Student: The target is 7,8-dihydroneopterin aldolase from Bacteroidota: MENRITINDIRSYAFHGCMAEEEKTGAFFRTDVEMETDFRQAAENDDISGTVNYAAVYGIVQAEMKIRSRLIENVAYRIFVSIKKTFPQIKHLRIRVAKLNPPMDGNVGSAAVEIND

The starting antibody Fv is: VH: QVQLQQPGAELVQPGTSVRLSCKASGYTITEYEMHWVKQRPGQGLEWIGEIYEEYDYTNYNEKFKTKATLTVDKSSSTAYMQLSSLTSEDSAVYYCTRFLFEQLSFDYWGQGTLVTVSA VL: DIQMTQSPASLSASVGETVTITCRASGNRRNYVAWYQQKQGKSPQLLVYNTNNLADGVPSRFSGSESGTQYSLKINSLQPEDFGSYYCQHFSGDSLTFGSGTKLELK

Backbone model:
């Protein structure tokens, strides 16, 4: 049985990017987290200690988003590592970090990176 | 027609706790962060903390981490702030307010609850 | 960890005058700033969000602007209902900081 927990549409205002203006002018970001873990006993017994704490994951994402990176790949990687370290019971972790309305030529709604294991 | 309804006043004794309520109507309370703000008589606004019930997330100003506890009762659409170990320094008006993330600002405010801590 | 230095602390002005209130953020980042009006005995009300956008129902005599780390609220042609206190606010991710406030009084 595949057991997944998802936390979608985590919104942040942050200063990630290589361009000089990106150091000074923030942008809106969206982070989505998907975790595969066995939470069967927690679900059966209503026991938070047997599953992944949503508030802790949300807090990790927001804490890492506060630390500026030149590459959104770097912030996505830091989030990935921190969640895996905090919740070693996670079998598979997918992190998607999207920068909304990035400063690029053309009409681009978002630019995103995704990290899977 | 968004409204945040707060009781007008609370008179409390030092050393006790009080729980302040903020009833939300005209929107779904779990879809927005609720924030709390303190204002002592004749003084400015001081941010206490926030709660985002959808993710069971709270975040506090360091000054208030041991003073305030934020909760939301989804079924009654009511946010609460408990203030513990009350002293005269806690006498103030306390506002609940809704955060609109796209604007990084507070678009609706409760009318405030005046807490008076009297010996 | 942004501090907002708001000035002046108080200001006396007559109806019809133009006044400017400023906030300076610590550091060198340009961030979104909001402005609130608080009339005596009432809750704060949003005037300006994202530095220079007027909230719904706010008269056009109010305007917000920025220059570097300095943010300004300008009130053209003061009306009797404009007297009260004004606060700036900065959002730094997970926390918020209000300026110390400016009391605008009728001269």

How does it sit?

Tutor: The structures and every change in binding are computational predictions, unconfirmed by measurement. Numbering runs sequentially along each chain. Antibody residues are marked heavy or light, and unmarked ones are the target's.

In CDR-H2, heavy Y52, Y55 and Y57 gather around Y58 on a target helix. In CDR-H3, heavy F101 and L104 cover a strand surface including Y13 and F28, while heavy E102 forms a salt bridge with R11. CDR-L1 reaches Y13, F15, E21, K24 and F28, and light D94 in CDR-L3 rests against K66.

Student: Light R29L+R30K+Y32R alters CDR-L1. Light R29 lies against F15, light R30 pairs with E21 and bonds backbone to backbone with K24, and light Y32 touches Y13 and F28. Keep or toss, binding-wise?

Tutor: Toss; predicted binding worsens. The mutant has no reliable placement on the target. Arginine may suit the aromatic patch poorly, but the swaps cannot be judged separately here.

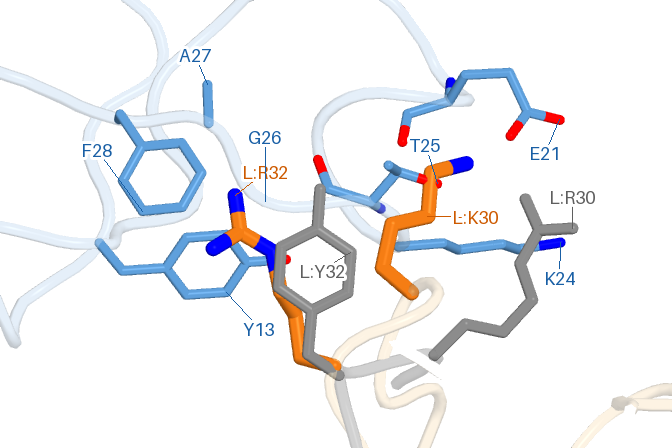
Light Y32R and R30K, overlaid on the template's pose near Y13, E21, K24 and F28, with old side chains gray, new ones orange and target residues blue. Only one of the repeated predictions is pictured each time, with dashes for its possible hydrogen bonds; the description keeps to bonds found in a majority of the models.

Student: Heavy Y52 leans on Y58. Would you categorise heavy Y52D as affinity-enhancing, affinity-reducing or affinity-neutral?

Tutor: Affinity-reducing, by prediction, and the pose becomes uncertain. Losing the ring contact may be costly in this particular setting.

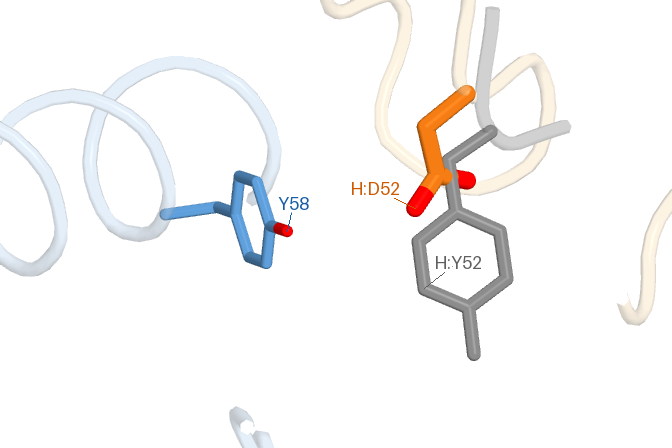
Heavy Y52D beside the target's Y58.

Student: Light Y32P replaces the ring touching Y13 and F28. How does this mutant's affinity compare with the template's?

Tutor: It is predicted to outperform the template, and takes its place. Proline keeps the Y13 contact and gives up F28. Its restricted backbone may help hold CDR-L1 in a useful shape.

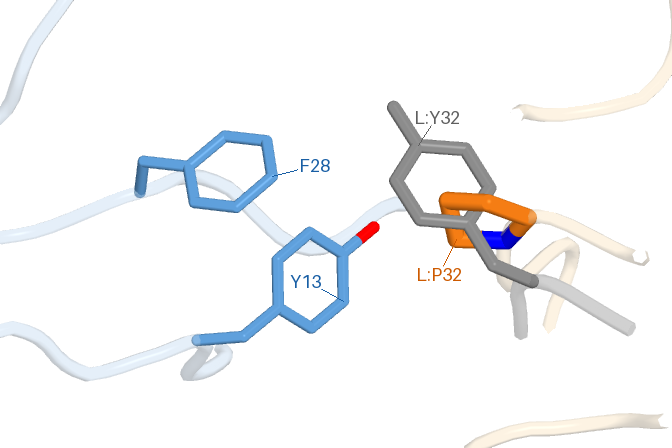
Light Y32P with the target's Y13 and F28.

Student: Heavy F101 sits against R11, S12 and F28. Does the heavy F101I mutant still hold onto the target as well?

Tutor: No, it is expected to hold on far less well, and its position is unresolved. Isoleucine is hydrophobic too, but its short, branched shape probably cannot cover the strands as a flat ring does.

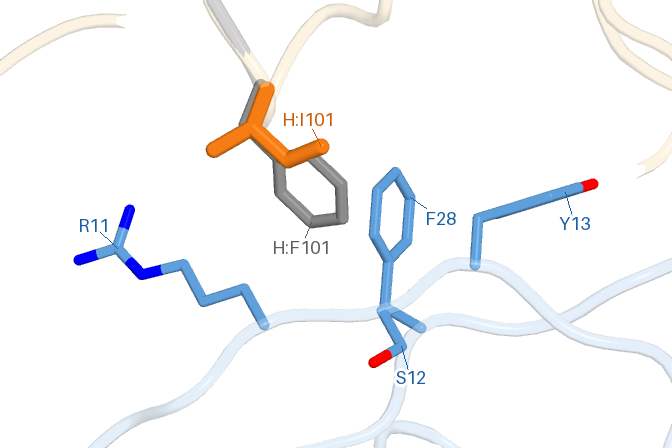
Heavy F101I, overlaid on the template's pose by R11, S12, Y13 and F28.

Student: Heavy Y52 contacts Y58, light N53 in CDR-L2 has no lasting contact, and light S92 in CDR-L3 grazes F15. Following heavy Y52D + light N53K + light S92D, how does binding compare?

Tutor: It binds better in the prediction and becomes the template. Heavy D52 only brushes Y58, light K53 still has no lasting contact, and light D92 grazes F15. Elsewhere, heavy Y57 gains Q62, light R29 hydrogen-bonds to the E23 backbone, and light R30 nears the similarly charged K24. Light R30 loses a hydrogen bond to T25, and light P32 leaves Y13.

No single swap earns the credit. Heavy Y52D fared worse alone on the starting design, so its effect may depend on the surrounding sequence.

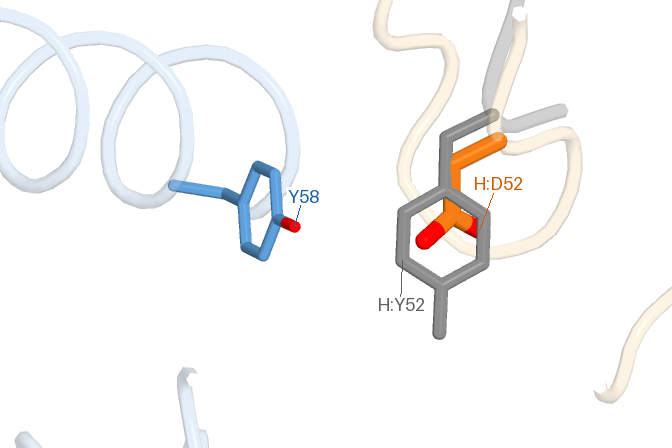
Heavy Y52D next to the target's Y58.

Student: Light D94 touches K66 and forms a salt bridge with it. Light D94R: keep or toss?

Tutor: Toss; computed binding worsens. Arginine still touches K66, but the salt bridge is gone, and light R29 loses contact with K24. Replacing an attractive charge with a repulsive one is the likely cost.

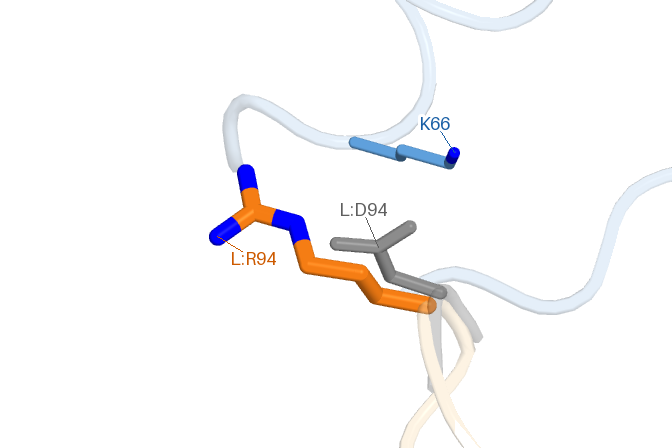
Light D94R beside the target's K66.

Student: Light R30 bonds to the K24 backbone and sits near its positive charge, while light D94 pairs with K66. Which category fits light R30Y+D94P?

Tutor: Strongly affinity-reducing, as modelled, with no dependable pose. Proline cannot form the salt bridge and tyrosine may fit poorly by K24, but either or both could be responsible.

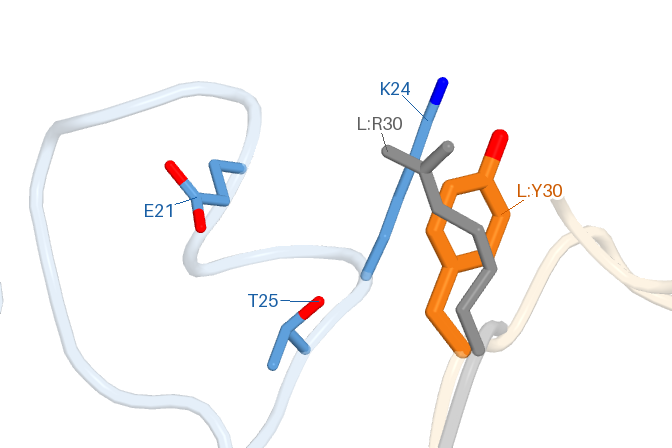
Light R30Y near the target's E21, K24 and T25.

Student: Heavy F101 now touches R11, S12, Y13 and F28. How does heavy F101M compare with the template?

Tutor: Its predicted affinity falls short. Methionine retains only F28. As with isoleucine, being hydrophobic seems insufficient without the ring's broad face.

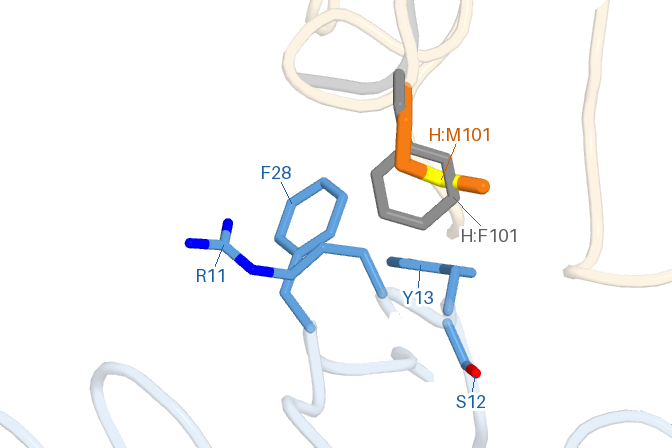
Heavy F101M with the target's R11, S12, Y13 and F28.

Student: Heavy L100 in CDR-H3 makes no persistent contact. Light N31 touches Y13 and F15 and hydrogen-bonds to Y13 and the G26 backbone. Does heavy L100I + light N31G hold on as well?

Tutor: Yes, and even better according to the prediction, so this is the new template. Heavy I100 has no persistent contact either, light G31 only skims Y13, K24 and T25, and light R29 loses its bond to E23. These contacts don't explain the gain. Either swap might help its loop settle, but neither is tested alone.

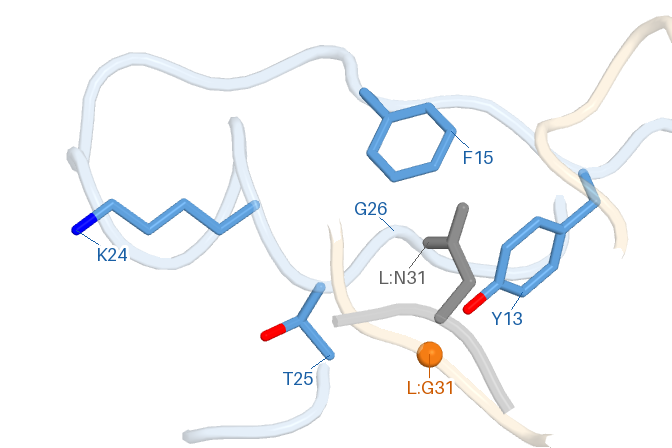
Light N31G among the target's Y13, F15, K24, T25 and G26.

Student: Heavy Y57 lies along Y58 and Q62 and hydrogen-bonds to K66. Following heavy Y57D, how does binding compare?

Tutor: It is predicted to bind far worse. Only the Y58 contact remains. Aspartate's charge might seem suited to K66, but it is probably too short to span this stretch of helix.

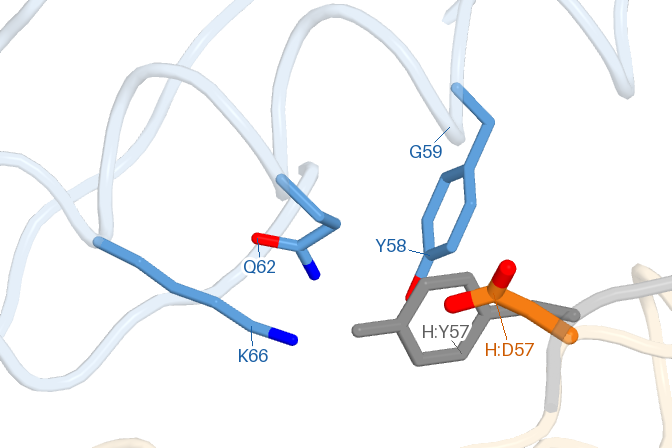
Heavy Y57D beside the target's Y58, G59, Q62 and K66.

Student: Heavy Y57R replaces that same tyrosine spanning Y58, Q62 and K66. Keep or toss?

Tutor: Toss; modelled binding worsens greatly. Arginine keeps Y58, loses Q62 and puts positive charge near K66, while heavy Y55 loses I7. With both charges faring badly, the site appears to favor tyrosine's ring and hydroxyl.

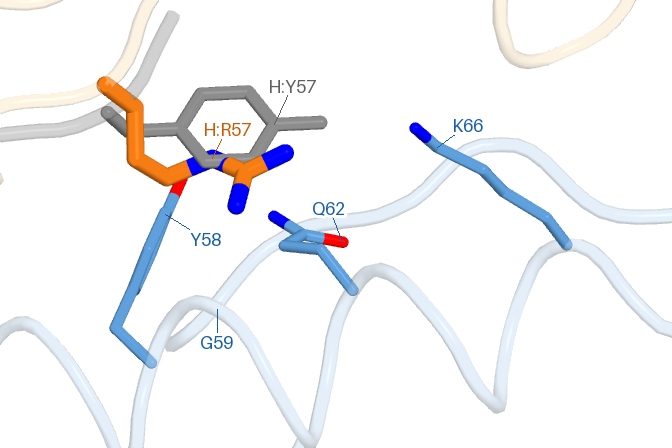
Heavy Y57R beside the target's Y58, G59, Q62 and K66.

Student: In this template, light R30 has a salt bridge with E21 and lies against K24, bonding to its backbone despite their like charges. How would you categorise light R30K?

Tutor: Roughly affinity-neutral in the prediction, so the template stays. Lysine preserves the packing and backbone bond with K24. The E21 bridge disappears, as does heavy Y55's contact with I7, suggesting that neither is essential.

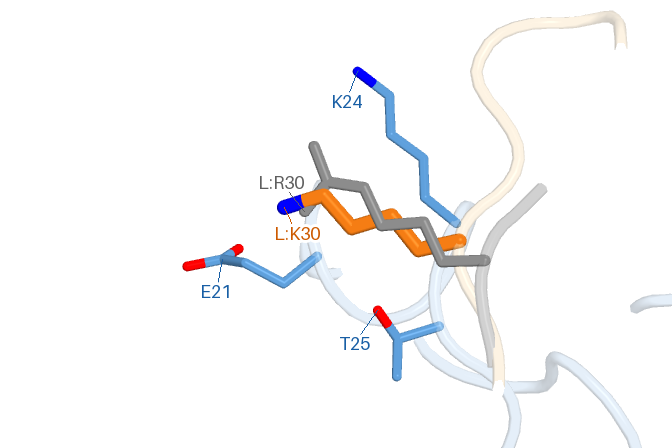
Light R30K near the target's E21, K24 and T25.

Student: Heavy E54 in CDR-H2 grazes the target's Y54. Light R29 rests on F15, which light D92 just brushes. How does heavy E54P + light R29Y + light D92G compare?

Tutor: Its computed affinity falls far short. Heavy P54 skims A55, light Y29 touches F15 and K24, light G92 still brushes F15, and heavy D52 gains a hydrogen bond to Y58. However, heavy Y55 loses I7, light R30 no longer nestles against K24, and light D94 loses its K66 bridge. Proline and glycine may disturb their loops, though no one swap can be blamed.

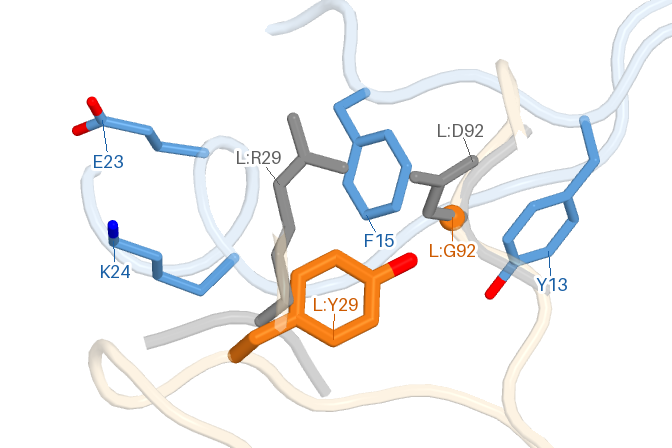
Light R29Y and D92G near the target's Y13, F15, E23 and K24.

Student: Heavy E54Q changes that glutamate grazing the target's Y54. Does it hold on as well?

Tutor: Yes, about as well by prediction, and the template stays. Glutamine grazes the same residue, although heavy Y55 loses contact with it. The charge seems to matter little at this edge.

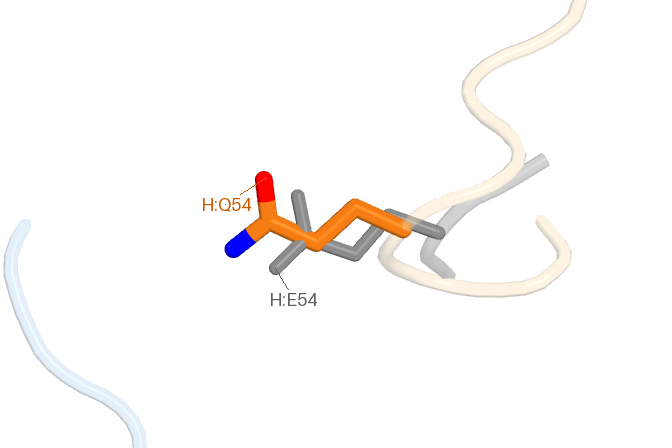
Heavy E54Q, with no target residue close enough to be drawn.

Student: Heavy F101 covers R11, S12, Y13 and F28, and light D92 lightly touches F15. Following heavy F101I + light D92G, how does binding compare?

Tutor: It is expected to bind far worse, and no trustworthy pose emerges. Heavy F101I alone did similar harm earlier, so losing the ring could be explanation enough. The share of light D92G is unknown.

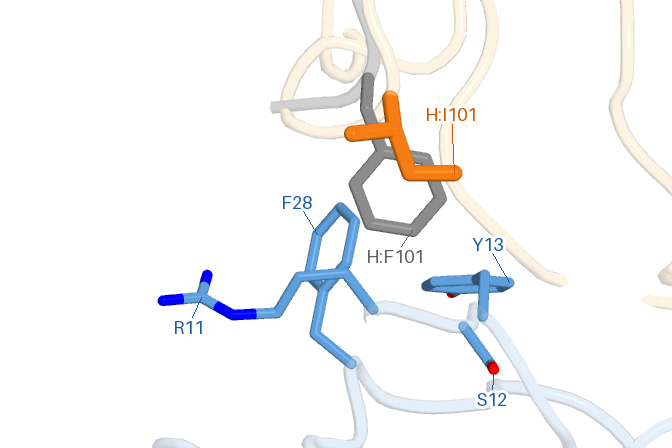
Heavy F101I with the target's R11, S12, Y13 and F28.

Student: Which design comes out best overall?

Tutor: The one carrying heavy Y52D+L100I and light N31G+Y32P+N53K+S92D: VH: QVQLQQPGAELVQPGTSVRLSCKASGYTITEYEMHWVKQRPGQGLEWIGEIDEEYDYTNYNEKFKTKATLTVDKSSSTAYMQLSSLTSEDSAVYYCTRFIFEQLSFDYWGQGTLVTVSA VL: DIQMTQSPASLSASVGETVTITCRASGNRRGPVAWYQQKQGKSPQLLVYNTNKLADGVPSRFSGSESGTQYSLKINSLQPEDFGSYYCQHFDGDSLTFGSGTKLELK

It is predicted to bind far better than the start, with moderate confidence in its interface.

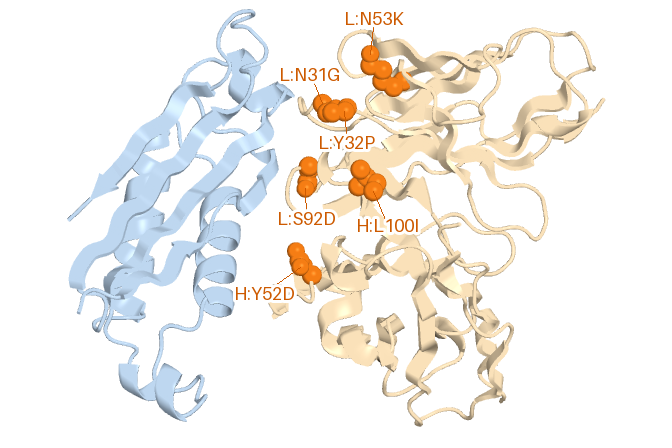
The whole final complex, with the target pale blue, the binder pale orange and side chains that differ from the start as orange spheres.

Student: What does this target want from a binder?

Tutor: The predictions favor an aromatic ring at heavy 101 over R11, S12, Y13 and F28, tyrosine at heavy 57 spanning Y58, Q62 and K66, and an acidic residue at light 94 facing K66. Light 30 accepts arginine or lysine against K24. Compact proline at light 32 suits Y13, which it touches again in the final design, alongside light F91.

Heavy Y55, E102 and L104 also carry the interface but are never swapped, and light R29 on F15 is never changed alone. The other retained swaps are supported only in their groups.

The predictions argue against isoleucine or methionine at heavy 101, aspartate or arginine at heavy 57, and a positive charge facing K66.